The starting design was a 114-residue nanobody, modeled against the bacterial UPF0235 protein ENW63_10890.

Target sequence: MDLKQLRRELAEKGHLYLRVKVTASSGRSEIVGNLADGTLKIRLRSAPERGRANAELCELMAEALGVSPKQVEILRGAHAPLKTVLVRS

Starting nanobody: QVQLVESGGGLVQVGGSLRLSCVVSGSIFKHYLIGWYRQAPGKRREMVADIIGEDFTEYAGSVKGRFTISRDNAKKTSYLQMNNVKPEDTGVYYCRLRGGGSYWGQGTQVTVSS

Folding the sequences together gives this model.
Amino acid sequence: MDLKQLRRELAEKGHLYLRVKVTASSGRSEIVGNLADGTLKIRLRSAPERGRANAELCELMAEALGVSPKQVEILRGAHAPLKTVLVRS
Amino acid sequence: QVQLVESGGGLVQVGGSLRLSCVVSGSIFKHYLIGWYRQAPGKRREMVADIIGEDFTEYAGSVKGRFTISRDNAKKTSYLQMNNVKPEDTGVYYCRLRGGGSYWGQGTQVTVSS
Repeated sequence: MDLKQLRRELAEKGHLYLRVKVTASSGRSEIVGNLADGTLKIRLRSAPERGRANAELCELMAEALGVSPKQVEILRGAHAPLKTVLVRS
Repeated sequence: QVQLVESGGGLVQVGGSLRLSCVVSGSIFKHYLIGWYRQAPGKRREMVADIIGEDFTEYAGSVKGRFTISRDNAKKTSYLQMNNVKPEDTGVYYCRLRGGGSYWGQGTQVTVSS
């Protein structure tokens, strides 16, 4: 995964739709790679309950893409490990 | 100001078909996800189908294979084609727009009768 390419695309298009697969309650908060279809593999420290993992996901994605957490929104899969995320520039 | 207006609801016989439309109007707004939800009497509102872009669709298991969601971004319209309808499809159908905000329509009643 090339974060510089994603940041460039975000700047050019004004938004990104990203598929992510989350492993919650992990010992780390990081983007660990891609699945073959381009889905981002992500590990989060927080448990999935009460939106904690989702908030951490938005913080992590915002940091990685150089935006505010308010610019990151989970459009699909809020209660599932496979999610579709909107990032707006 | 963004407004969503559903239409196409009404009475339909079991096994029949009905097409719902949702027209989005108002200020310039980016349209990232359009979804259809329904609420049966005494039940919670549930997702039926949604679409991102032109063809990135998802469906509730209870309607998969029978309902088709589509959108025409030039017309700012989403369609829900309901085929082979069942009594449990009765309810108020709402469209919802998400992406930089969350907006609901007022709903359109669908009643499936034998």

Residues are numbered sequentially along each chain, not by an antibody scheme. All structures and binding effects described here were computed, and none has been tested by experiment.

The nanobody sat against the target's beta strands, using all three CDR loops. From CDR1, Y32 lay against target L86 and R88, and L33 against L75. CDR2 gathered around target R76: D50 formed a salt bridge with it, F56 made a backbone hydrogen bond, and E58 and I52 rested against it. I52 also reached target Y17, L75 and T84. From CDR3, R98 formed a salt bridge with target E73, lay along L75 and hydrogen-bonded to the backbone of I74 and L75, while the backbone of G100 bonded to E73.

Each mutant was made from, and compared with, the best design so far, called the parent.

## Mutant 1: F56D

With F56D in CDR2, the mutant far outperformed the starting design in silico. The phenylalanine had leaned on target R19. Aspartate gave up that contact, kept the backbone hydrogen bond to target R76 and added a salt bridge with it. A carboxylate complements arginine's positive charge, which probably served this spot better than an aromatic ring. This mutant became the parent.

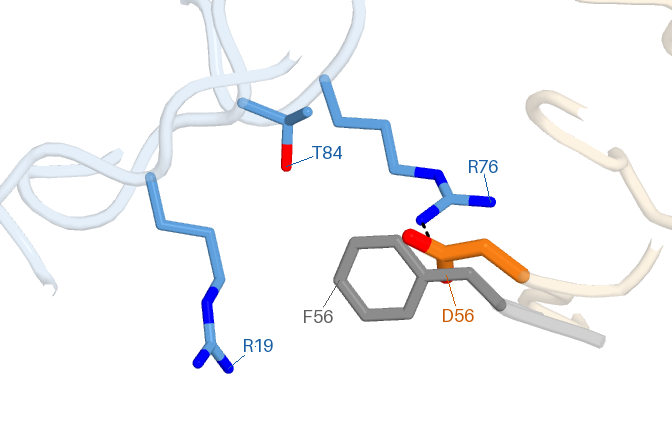
F56D is shown with target R19, R76 and T84, the old side chain in gray, the new one in orange and target residues in blue. Dashes in these pictures mark polar contacts in a single prediction; the description keeps to bonds found in a majority of the models.

## Mutant 2: I51D

The predicted effect of I51D, also in CDR2, was strongly negative. I51 had only grazed target R76, and the mutant could not be placed reliably on the target. This position usually points into a nanobody's core, so a buried charge may have disturbed the loop's support. The parent was kept.

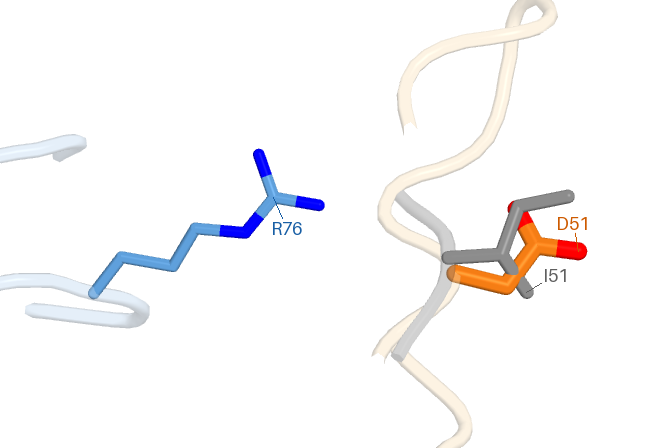
I51D is shown near target R76, with the mutant laid onto the parent's pose.

## Mutant 3: G53N/D56M

The CDR2 pair G53N/D56M was expected to reduce affinity sharply and was dropped. G53 had brushed target Y17, whereas asparagine found no lasting partner. Methionine reached Y17 and kept the backbone bond to R76, but could not form the salt bridge. Binder L33 and D50 settled against R76, while Y32 left target L86 and R88. The lost charge pair plausibly contributed, though the substitutions were not tested apart.

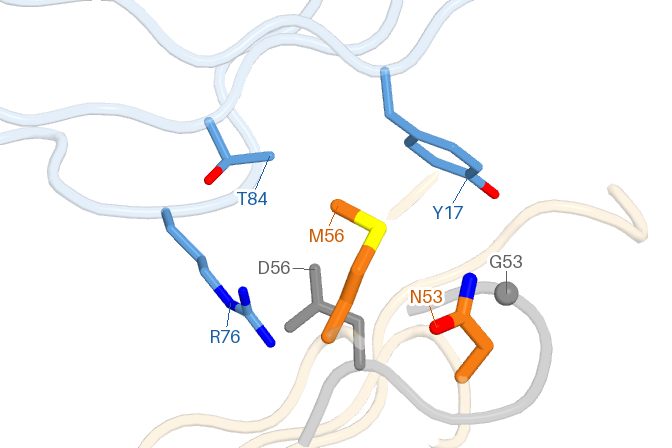
G53N and D56M are shown with target Y17, R76 and T84.

## Mutant 4: K30R/I51V

K30R/I51V, spanning CDR1 and CDR2, underperformed badly in silico. Both substitutions were chemically conservative, and neither original residue had a firm hold on the target. Even so, the mutant had no trustworthy binding pose. The contacts do not explain this, and the parent stayed in place.

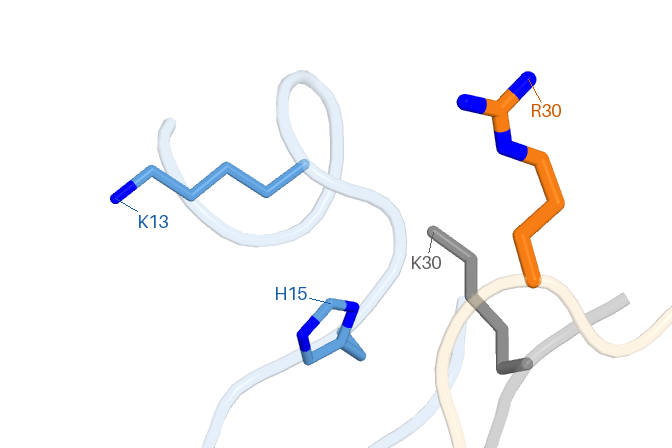
K30R is shown near target K13 and H15, with the mutant overlaid on the parent's pose.

## Mutant 5: Y32R/I52V

Combining Y32R in CDR1 with I52V in CDR2 had a large negative predicted effect. In the parent, Y32 nestled among target H15, Y17, L86 and R88. Arginine lost that packing and put a positive charge beside R88, where repulsion would be likely. The shorter valine kept Y17 but lost L75, R76 and T84. Either loss could have mattered, and neither substitution was adopted.

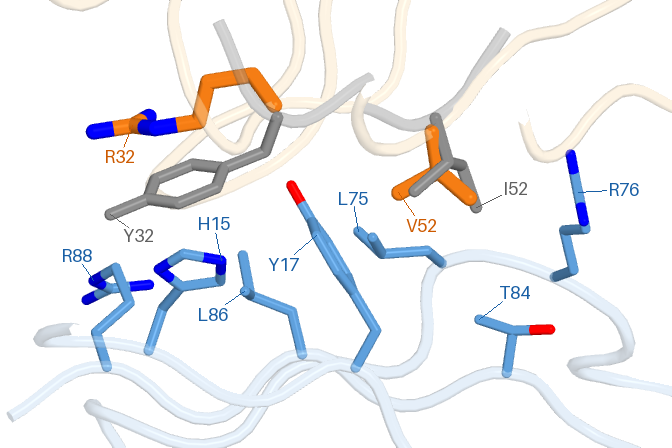
Y32R and I52V are shown with target H15, Y17, L75, R76, T84, L86 and R88.

## Mutant 6: H31L/G100A

H31L/G100A was expected to enhance affinity. Neither histidine nor leucine at CDR1 position 31 held a stable target contact. In CDR3, alanine lost glycine's backbone bond to target E73 and only skimmed R88. The gains appeared in neighboring residues: binder K30 came to rest on target H15, and the backbone of G99 bonded to R88. The loops may have settled differently, but neither substitution can be credited alone. Both passed into the new parent.

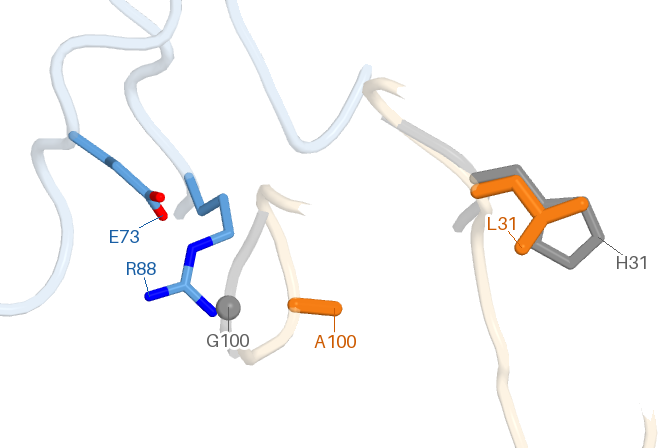
H31L and G100A are shown with target E73 and R88.

## Mutant 7: G99R

The CDR3 mutant G99R fell far short of the parent in silico and was set aside. Arginine lost the backbone bond to target R88 and made only glancing contact with E73, despite their opposite charges. Binder L31 gained target H15, I52 gained T84 and A100 bonded to E73, but K30 lost H15, and Y32 lost H15 and Y17. A long side chain here seems to have shifted the fit well beyond its own loop.

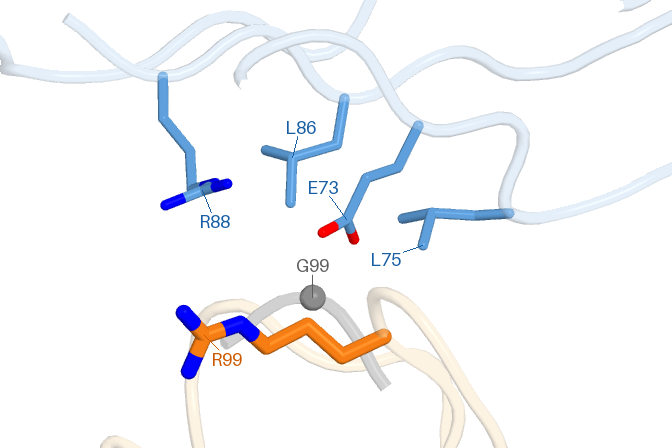
G99R is shown with target E73, L75, L86 and R88.

## Mutant 8: Y32S

For Y32S in CDR1, a steep reduction in affinity was predicted, so the parent was retained. Serine kept a hydroxyl group but none of tyrosine's contacts with target H15, Y17, L86 and R88. Binder K30 also left H15, and R98 lost its bond to the L75 backbone. As a lone substitution, this suggested that the broad aromatic ring both covered the patch and steadied other contacts.

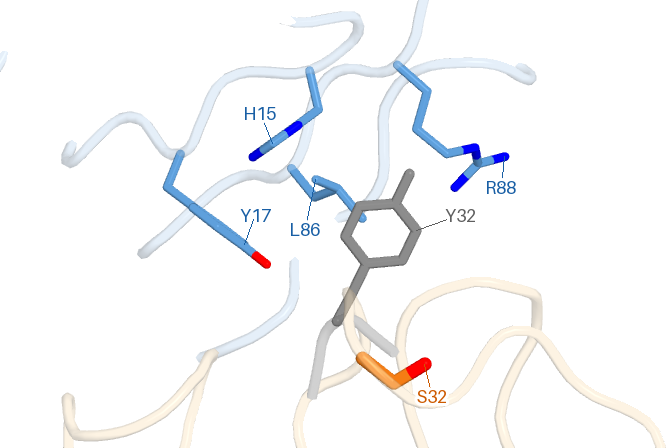
Y32S is shown with target H15, Y17, L86 and R88.

## Mutant 9: I52V/G99R

Together, I52V and G99R underperformed by a wide margin in silico and were discarded. Valine matched isoleucine's contacts with target Y17, L75 and R76. R99 traded the backbone bond to target R88 for an unfavorable approach between positive charges, and binder R98 lost its bond to the L75 backbone. Since G99R had fared poorly alone, it was the likelier cause.

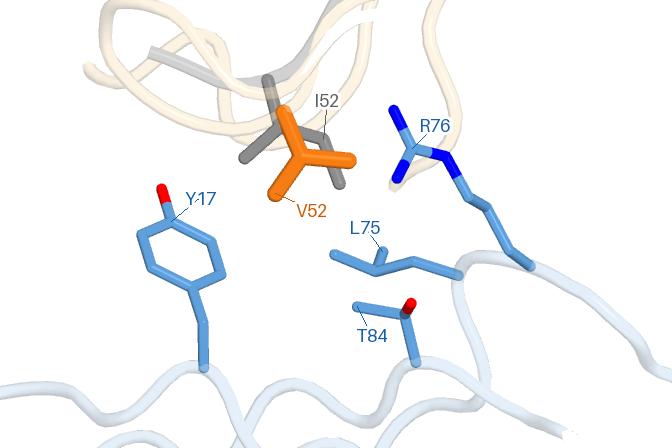
I52V is shown with target Y17, L75, R76 and T84.

## Mutant 10: D50S/R98K

The predicted effect of D50S/R98K was negative. In CDR2, serine replaced the salt bridge to target R76 with a hydrogen bond. In CDR3, lysine still lay along target L75 but lost the E73 salt bridge and the bonds to the I74 and L75 backbone. Lysine preserves the charge but lacks arginine's flat group of hydrogen-bond donors, which may explain those losses.

Binder L31 gained target H15 and a backbone bond to Y17, and I52 gained T84, while K30 lost H15 and Y32 lost H15 and Y17. The parent was unchanged.

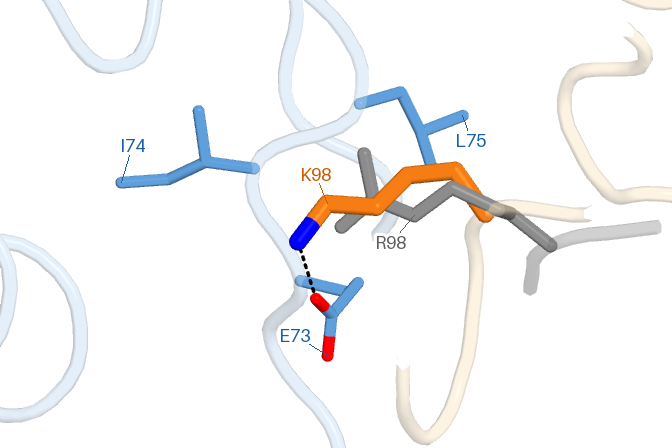
R98K is shown with target E73, I74 and L75.

## Mutant 11: Y32G/E58I

Y32G/E58I was expected to reduce affinity greatly and went no further. Without the ring, position 32 merely brushed target Y17 and L75. In CDR2, isoleucine still touched R76 but lost the salt bridge that E58 made in this parent. New contacts from binder L31 to target H15 and from I52 to T84 came with the loss of K30's contact and G99's backbone bond. Given the Y32S result, removing the ring may have been enough, leaving the cost of E58I uncertain.

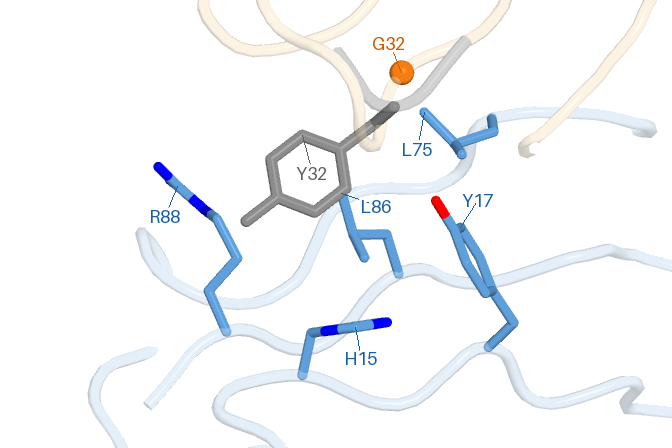
Y32G is shown with target H15, Y17, L75, L86 and R88.

## Mutant 12: G99Q

In silico, G99Q markedly underperformed the parent and was not kept. Glutamine lost the backbone bond to target R88 and scarcely reached E73. Binder A100 gained a backbone bond to E73, but R98 lost its bond to L75. Because glutamine is neutral, charge alone seemed unlikely to explain the trouble at position 99. The loop probably needed glycine's small size or backbone freedom.

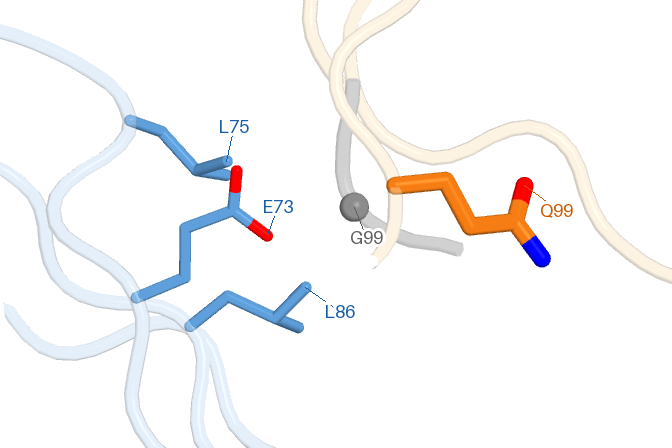
G99Q is shown with target E73, L75 and L86.

## Mutant 13: I52V/A100G

The predicted effect of I52V/A100G was positive. Valine preserved the contacts with target Y17, L75 and R76. Restoring glycine at position 100 exchanged a faint touch on R88 for the backbone bond to E73, while binder G99 lost its bond to R88. The recovered bond may have helped, but the contacts cannot apportion the gain between the substitutions. This mutant became the parent, now carrying H31L/I52V/F56D relative to the start.

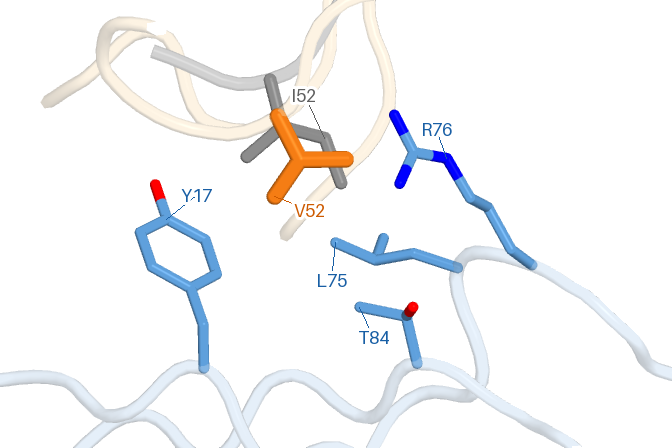
I52V is shown among target Y17, L75, R76 and T84.

## Mutant 14: K30L/D56S

A large drop in affinity was expected for K30L/D56S, which was rejected. In the parent, K30 rested on target H15, and D56 held R76 through a salt bridge and a backbone bond. Serine cannot supply that charge pairing, a possible reason for the drop. With no dependable pose for the mutant, however, the effects could not be traced.

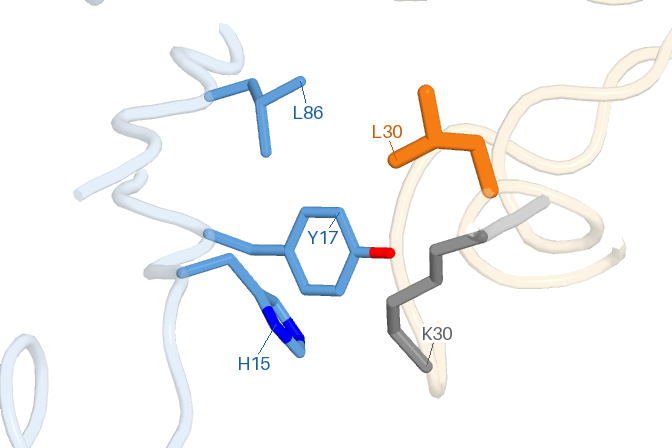
K30L is shown near target H15, Y17 and L86, with the mutant laid onto the parent's pose.

## Mutant 15: D56E/G99L

D56E/G99L heavily underperformed in silico, leaving the parent in place. Its position on the target was too uncertain to read contacts from. Glutamate kept the charge that paired with target R76 but lengthened the side chain. Leucine added bulk where glycine had lightly touched target E73, L75 and L86. Earlier results at position 99 made leucine the stronger suspect, without clearing D56E.

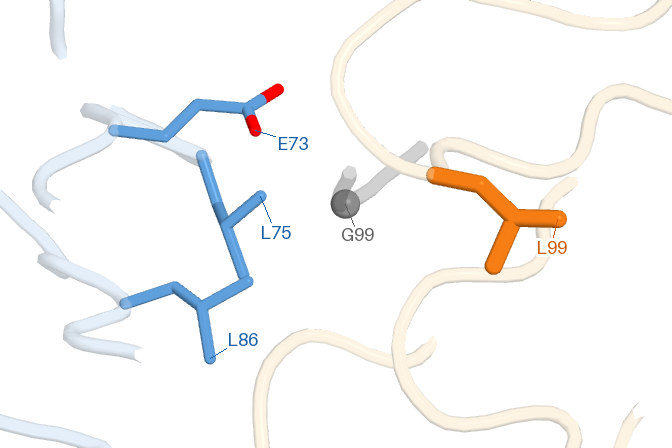
G99L is shown near target E73, L75 and L86, with the mutant overlaid on the parent's pose.

## Mutant 16: L33G/G100K

For L33G/G100K, the predicted effect was severely negative. Glycine in CDR1 removed the hydrophobic contact between L33 and target L75. Lysine in CDR3 lost the backbone bond to E73 and lay against target R88, bringing like charges together. Lost packing and repulsion could each have contributed, and the pair was not carried forward.

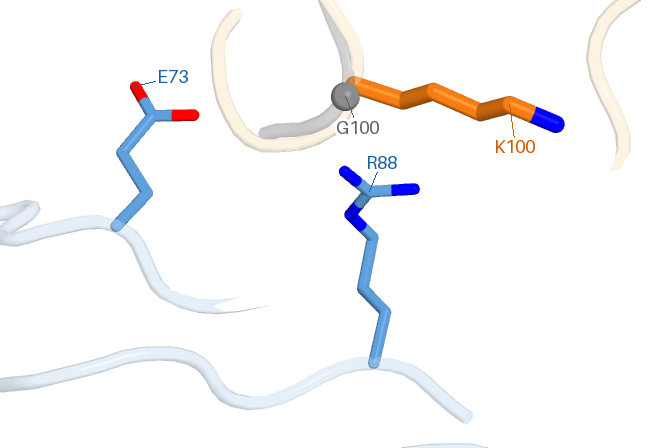
G100K is shown with target E73 and R88.

## Mutant 17: R98Y

On its own, R98Y in CDR3 was expected to reduce affinity. Tyrosine lay against target E73, L75 and L86 but made neither the salt bridge nor the backbone bonds that arginine had. Binder G100 also lost its bond to E73. The ring's packing apparently made up for only part of the polar network, and the parent kept R98.

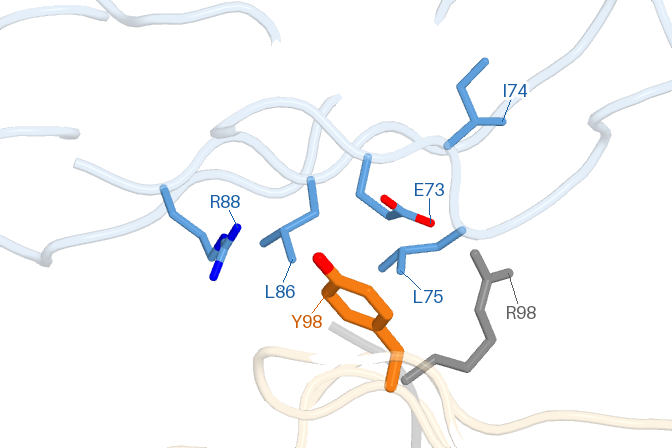
R98Y is shown with target E73, I74, L75, L86 and R88.

## Mutant 18: D50I/G100S

D50I/G100S performed far below the parent in silico and was not adopted. Isoleucine removed the CDR2 charge that had paired with target R76, and serine added a side chain where glycine's backbone had bonded to E73. No reliable pose emerged, so their separate effects remained unknown.

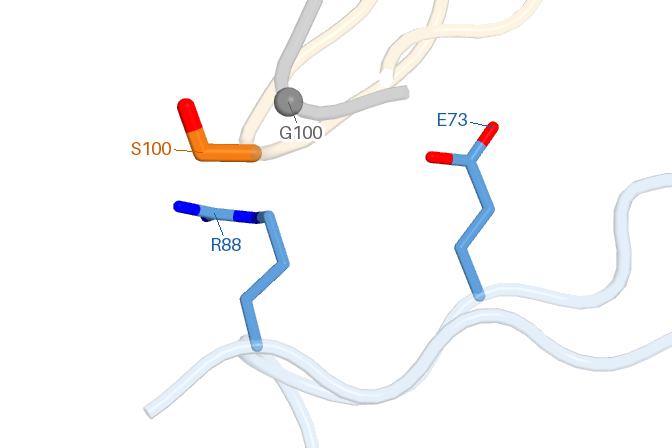
G100S is shown near target E73 and R88, with the mutant laid onto the parent's pose.

## The resulting design

The best design overall was mutant 13, carrying H31L/I52V/F56D. It far outperformed the starting nanobody in silico, and its interface was predicted with confidence.

Final nanobody: QVQLVESGGGLVQVGGSLRLSCVVSGSIFKLYLIGWYRQAPGKRREMVADIVGEDDTEYAGSVKGRFTISRDNAKKTSYLQMNNVKPEDTGVYYCRLRGGGSYWGQGTQVTVSS

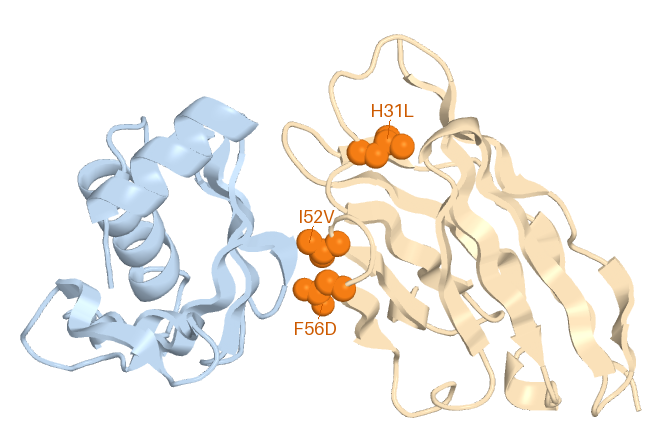
The final complex is shown with the target in pale blue, the binder in pale orange and side chains that differ from the start as orange spheres.

## What the target wants from a binder

The predictions favored acidic side chains around target R76, supplied by binder D50, D56 and E58. The evidence was clearest for D56, the only one tested alone. They also favored the aromatic Y32 across target H15, Y17, L86 and R88, with K30 beside H15. Nonpolar L33 and V52 covered target L75, and isoleucine made similar contacts at position 52.

In CDR3, the models preferred arginine at 98, which paired with target E73 and bonded to the backbone of I74 and L75. Glycine was favored at 99 and was the final choice at 100, although alanine there appeared in one improved mutant.

The predictions argued against removing the Y32 ring, neutralizing the acids around R76, adding bulk at 99 and placing positive charge beside target R88. They also favored leaving I51 alone, even though it hardly met the target.